User: The target is a helix-turn-helix domain-containing protein: MSQQRFLTLADVAEILSISVPQARAMVRSGELPAIQVGGRGQWRVEKAKLEEYIQRGYERTQHAVREGTLQ

The starting nanobody is: EVQLVESGGGVVQPGGSLRLSCAASGFTSSMSIMYWYRQAAGIERELIASITSSGDARYVDSVKGRFTISRDNSENTMYLQMNSLRAEDTGLYYCAKTEFYRRSSGPGLGLRAYWGQGTLVTVSS

Predicted complex (target, then binder):
Amino acid sequence: MSQQRFLTLADVAEILSISVPQARAMVRSGELPAIQVGGRGQWRVEKAKLEEYIQRGYERTQHAVREGTLQ
Amino acid sequence: EVQLVESGGGVVQPGGSLRLSCAASGFTSSMSIMYWYRQAAGIERELIASITSSGDARYVDSVKGRFTISRDNSENTMYLQMNSLRAEDTGLYYCAKTEFYRRSSGPGLGLRAYWGQGTLVTVSS
């Protein structure tokens, strides 16, 4: 059974096709909910939260296209 | 081989109900988001509802309160219950899925989208 429920910043960056610094900025700002784990405070993003983020992104983009606010 | 197959479309009177199904096969990832889109003649496809793997559903305003999206992960099937149907709901309904996949080289995961062929819903008196 798969038990992986959390992603690293590297995983998030690959999935969203952004840089690791960009992914770090997103979690530090709270734009993408995440937690820090371990003694060195490594970031982890729950898969469910990334799914919510992507889901809302599709909705926001469709709304923006309909309002004429994107090219 | 990855496939999405919609079913349940048909002809119904205004105010009626239909339940659409989307059967997914060939997928290997537990992390996915599923969507219903519709396309009326002469208009681009529009997202109308989506649901995460944990069951978090979202809807566009035009269908809120009338449509309910759900999924059964054990059967890899998504549903759209459509109530209080109106003439403007007529169109081709597509299911779609985004799934994370493992790249063949290098670190990381990719995001890939899949589409079904569509099922026709006609609302007319």

Where do they meet?

Expert: Mainly along the target helix from K47 to R66, and around target E14 and I15. The site mixes charged and polar side chains with nonpolar surface from I15, L50, I54 and Y58. Numbering is sequential along each chain, without an antibody scheme. All structures and binding outcomes here are computed, not measured.

User: If I introduce L111W into the nanobody, does binding go down?

Expert: No, predicted binding holds steady. L111 in CDR3 only grazes target I15 and I54. The tryptophan variant has no reliable pose and offers no advantage, so the start remains the parent sequence, on which the next round builds.

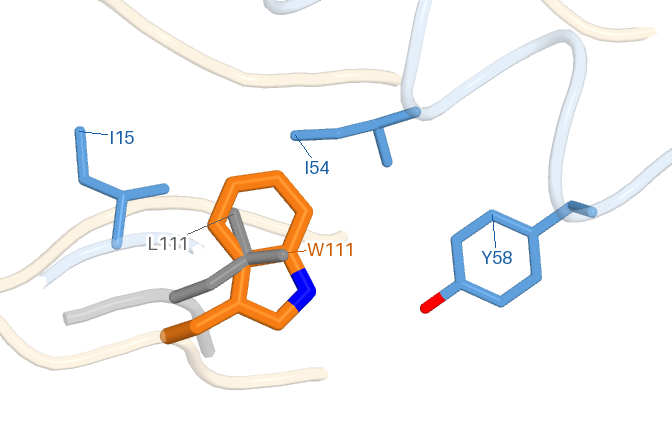
L111W beside target I15, I54 and Y58, with the old side chain gray, the new one orange and target residues blue. The close-ups each come from a single predicted structure, whose polar contacts are dashed; the discussion ignores those that don't recur across predictions.

User: Would you expect T52D/R103D to destabilise the complex?

Expert: Yes, it is likely destabilised. T52 in CDR2 rests against target E51 and Q55, and R103 in CDR3 forms a salt bridge with target E14. The variant cannot be placed confidently. Both aspartates could be repelled by those glutamates, but their effects are not separated.

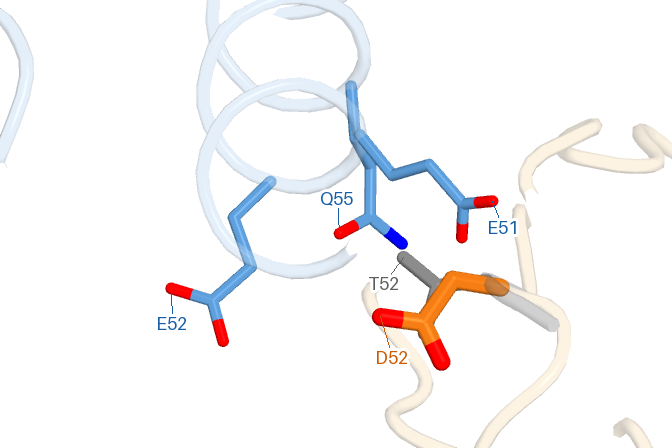
T52D overlaid on the parent pose, with target E51, E52 and Q55.

User: Is complex formation favoured or disfavoured by T52A?

Expert: Disfavoured, in the prediction. No dependable pose emerges, but alanine is probably too small to keep threonine's contact with target E51 and Q55.

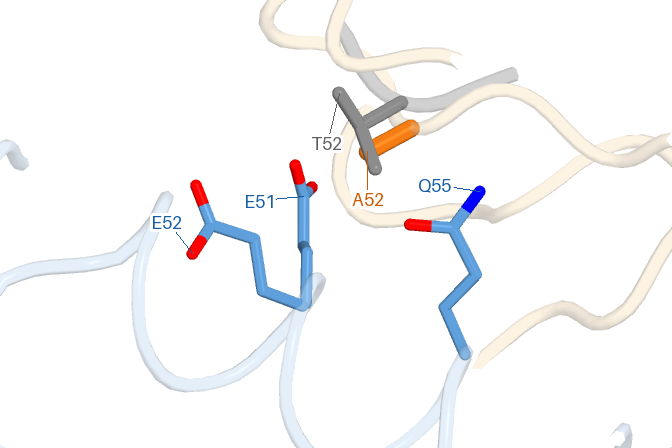
T52A with target E51, E52 and Q55.

User: Would one anticipate Y35W/A113D binding less well than the parent sequence?

Expert: No, far better binding is predicted, and this becomes the parent sequence. In CDR1, Y35 lies against target Y58, while the broader W35 ring also reaches target Q55. In CDR3, A113 has no steady contact and D113 just brushes Y58. Framework E46 loses its salt bridge to target R66. The added packing plausibly helps, though neither mutation is tested alone.

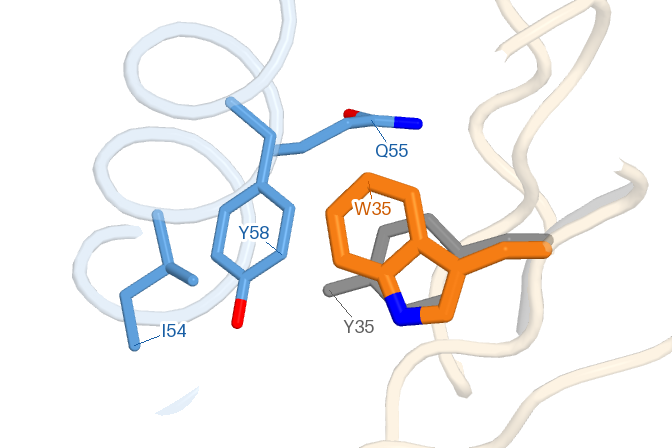
Y35W with target I54, Q55 and Y58.

User: If I now add S30Q, does binding drop?

Expert: No, it is predicted to stay about level, so the mutation is not kept. S30 in CDR1 skims target K47, and the longer, neutral glutamine finds no lasting partner.

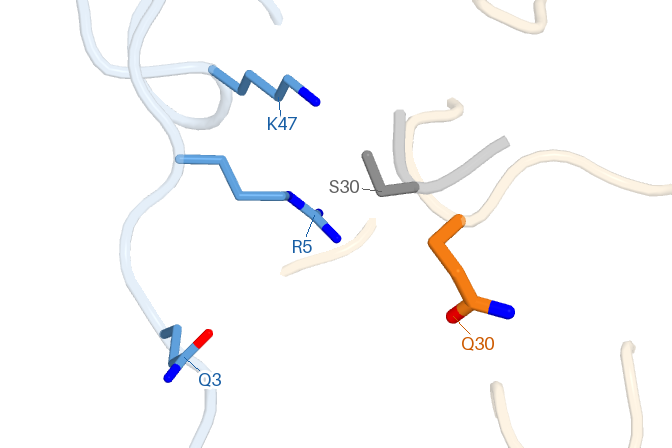
S30Q with target Q3, R5 and K47.

User: Would you expect T52R to destabilise the complex?

Expert: Yes, it is likely destabilised severely. T52 sits against target E51, and the arginine variant has no trustworthy pose. Although its charge complements the glutamate, arginine may simply be too long for the space.

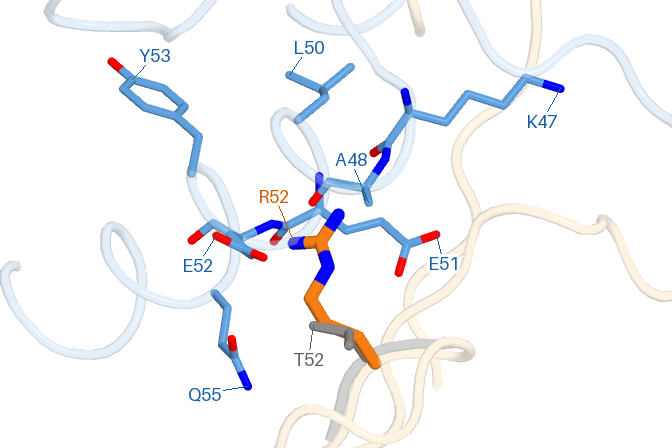
T52R overlaid on the parent pose, with nearby target residues including E51, E52 and Q55.

User: Is complex formation favoured or disfavoured by I33E?

Expert: Strongly disfavoured, as modelled. I33 in CDR1 nestles against target E51 and I54. The variant's placement is uncertain, but glutamate would presumably bring negative charge beside both an acid and a nonpolar side chain.

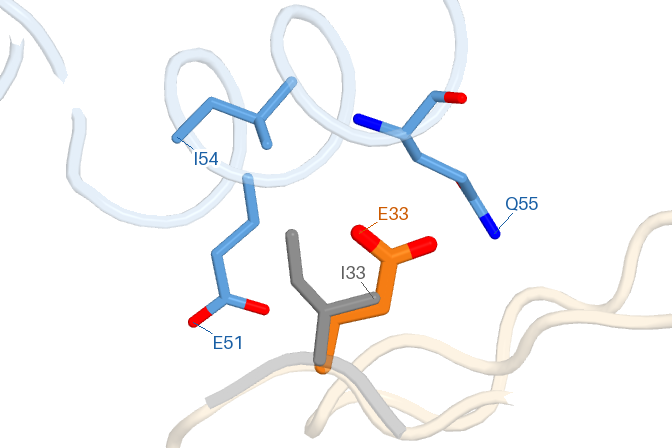
I33E overlaid on the parent pose, with target E51, I54 and Q55.

User: Is the S50Q variant expected to bind less well than the parent sequence?

Expert: Yes, its predicted binding is much weaker. The small S50 in CDR2 hydrogen-bonds to target Q55. Glutamine can form such bonds too, so crowding is a plausible cause, though there is no firm pose to confirm it.

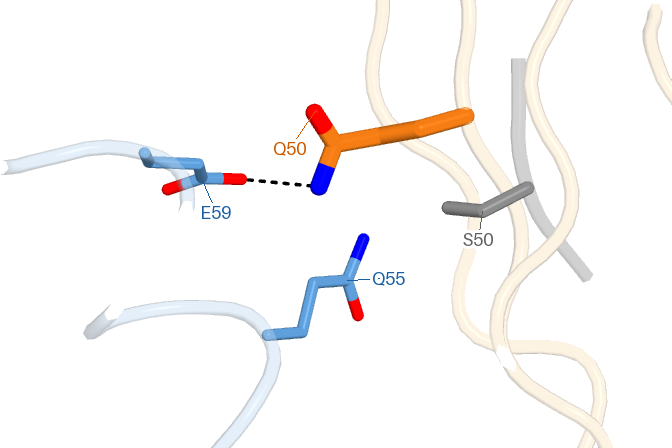
S50Q with target Q55 and E59.

User: If I introduce W35L/R58N, does binding go down?

Expert: Yes, predicted binding drops. L35 keeps tryptophan's contact with target Y58 but not with Q55. R58 in CDR2 lies along target Q55, R56 and E59, forming a salt bridge with E59. N58 avoids the like charge of R56 and hydrogen-bonds to Q55 and E59, but gives up the bridge.

Elsewhere, binder I33 gains contact with target Q55 and binder T98 bonds to target Y58, while binder E46 leaves target R66. Either the lost ring or the lost charge could explain the drop.

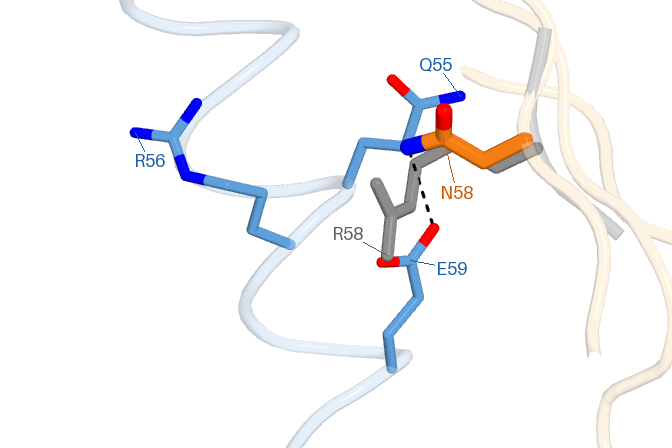
R58N with target Q55, R56 and E59.

User: Would you expect S30T to destabilise the complex?

Expert: No, stability likely stays about the same. Serine's faint touch on target K47 gives way to no steady contact with threonine, so little seems to be at stake. The parent sequence is still the Y35W/A113D variant.

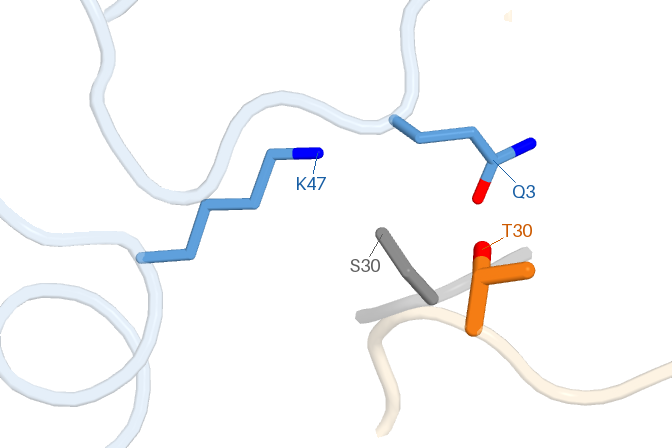
S30T with target Q3 and K47.

User: Is complex formation favoured or disfavoured by R58Y?

Expert: The prediction disfavours it. Tyrosine still leans on target Q55 and E59 but cannot form arginine's salt bridge, and framework L47 loses contact with target Y58. As in the round containing R58N, this suggests that positive charge facing E59 is useful, even with target R56 nearby.

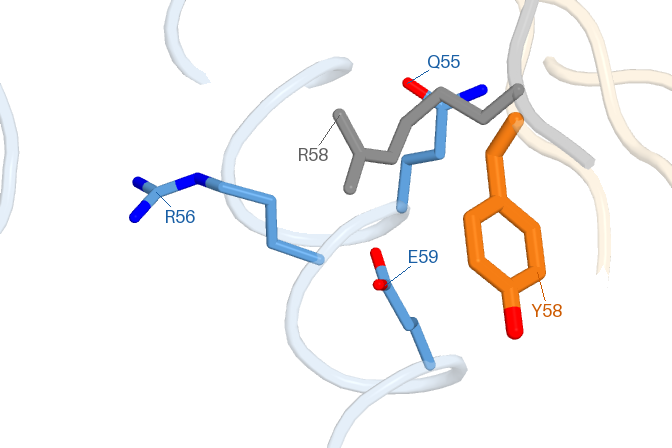
R58Y with target Q55, R56 and E59.

User: Would one anticipate I33Q/T52H binding less well than the parent sequence?

Expert: Yes, it is predicted to bind far more weakly. Both original residues touch target E51, and I33 also covers target I54. With no convincing pose, added polarity at 33 and added bulk at 52 both remain possible causes.

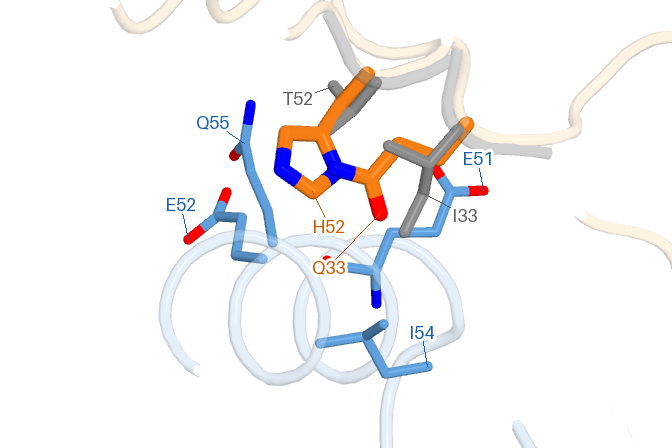
I33Q/T52H overlaid on the parent pose, with target E51, E52, I54 and Q55.

User: And if I introduce I33M, does binding go down?

Expert: Yes, computed binding drops. Methionine keeps isoleucine's contacts with target E51 and I54 and adds Q55, while binder E46 regains its salt bridge to target R66. The contacts do not explain the loss. Perhaps the stiffer, branched isoleucine fits better.

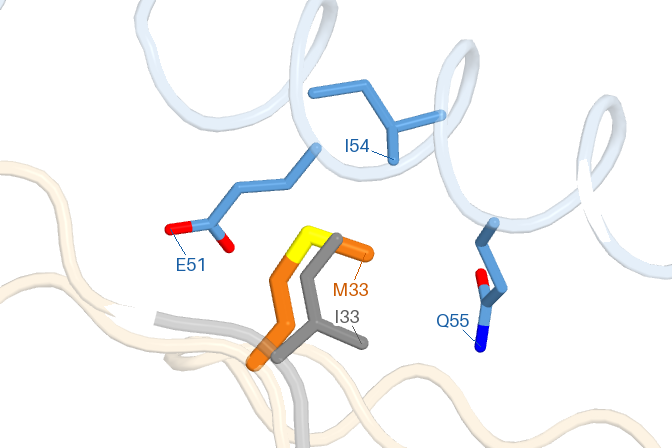
I33M with target E51, I54 and Q55.

User: Would you expect S30D to destabilise the complex?

Expert: No, it is likely stabilised, and S30D joins the parent sequence. Aspartate turns serine's glancing contact with target K47 into a salt bridge. Since neutral glutamine and threonine make little difference here, the charge is probably what helps.

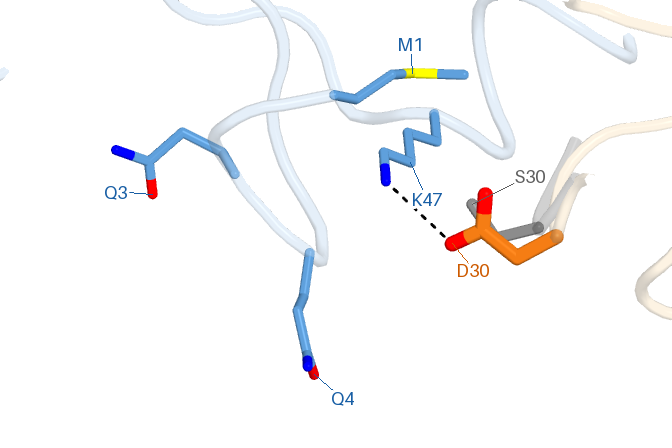
S30D with target M1, Q3, Q4 and K47.

User: Is complex formation favoured or disfavoured by L109P?

Expert: Strongly favoured in the prediction, so it too enters the parent sequence. L109 in CDR3 contacts target D11 and I15 and has a backbone hydrogen bond to target E14, whereas P109 simply rests on E14. Elsewhere, binder M31, D56 and R102 gain packing against target L7, E52 and D11 respectively, and binder L47 loses target Y58. Proline's own contacts hardly account for the gain, but its ring may hold the loop in a shape that seats the binder better.

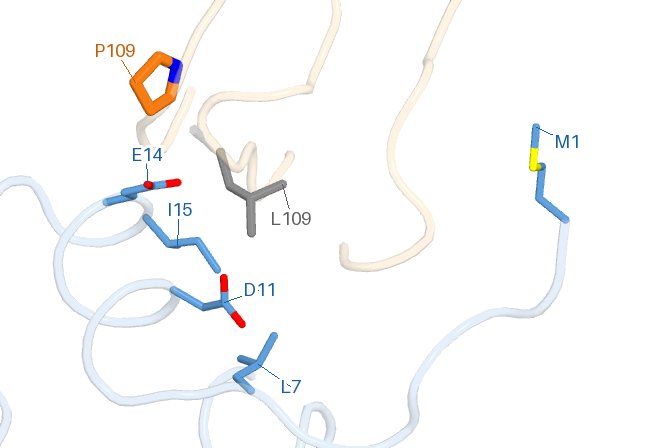
L109P with target M1, L7, D11, E14 and I15.

User: Would the F100P/D113N variant be expected to bind less well than the parent sequence?

Expert: Yes, its modelled binding is much weaker. F100 in CDR3 spreads across target I15, L50, E51 and I54, while proline scarcely reaches I15. D113 by now hydrogen-bonds to target Y58, and N113 does likewise. Binder M31 trades target L7 for I15, and binder I33 and D56 lose their packing against target Q55 and E52. Removing the aromatic ring from that largely nonpolar patch seems the likelier cause, but neither mutation is isolated.

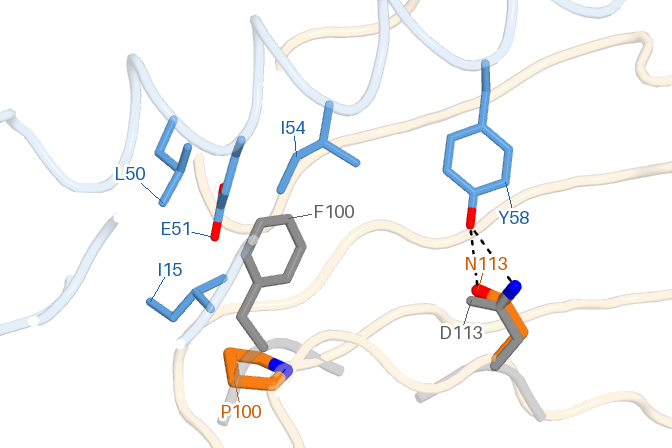
F100P/D113N with target I15, L50, E51, I54 and Y58.

User: If I introduce L111F, does binding go down?

Expert: Yes, it is predicted to drop. In this parent sequence, L111 fits against target I15 and I54 and shares a backbone-to-backbone hydrogen bond with I15. Phenylalanine only brushes target I15 and Y58, and binder F100 loses target L50. A ring may fit poorly once leucine is seated this closely, whereas the earlier, neutral L111W replaces a leucine making little contact.

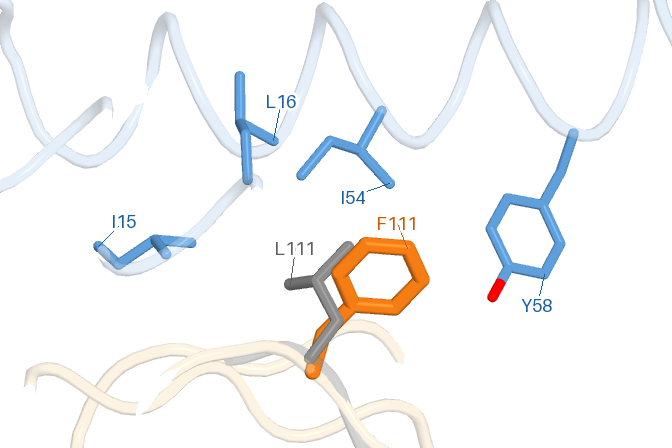
L111F with target I15, L16, I54 and Y58.

User: Which sequence ranks highest overall?

Expert: The S30D/Y35W/L109P/A113D variant, which has a confidently modelled interface and far better predicted binding than the start: EVQLVESGGGVVQPGGSLRLSCAASGFTSDMSIMWWYRQAAGIERELIASITSSGDARYVDSVKGRFTISRDNSENTMYLQMNSLRAEDTGLYYCAKTEFYRRSSGPGPGLRDYWGQGTLVTVSS

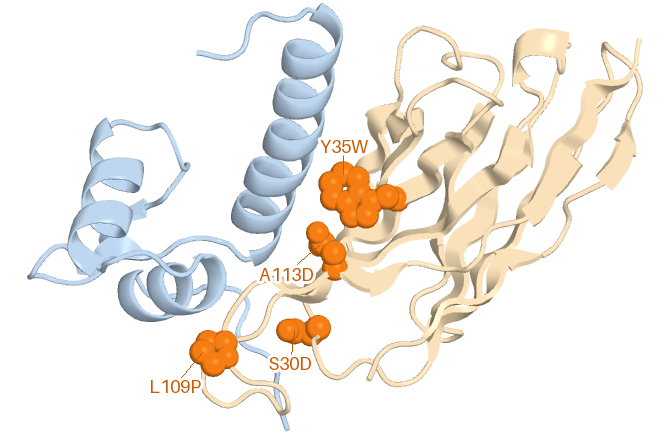
The whole final complex, with the target pale blue, the binder pale orange and side chains that differ from the start as orange spheres.

User: So what does this target want from a binder?

Expert: The predictions favour a nonpolar centre, with aromatic F100 and branched I33 and L111 together covering target I15, L50 and I54. Beside it, they favour W35 paired with D113 around target Y58, and proline at 109 against target E14. Small polar S50 and T52 suit the surface at target Q55 and E51. Around the edge, complementary charges pair binder D30 with target K47, R58 with target E59 and R103 with target E14, though R103 is never changed alone.

They argue against long or bulky side chains at binder positions 50 and 52, shrinking T52, putting acids opposite target E51, and removing the charge at 58. Even nonpolar swaps need care, since methionine at 33 and phenylalanine at 111 both weaken predicted binding.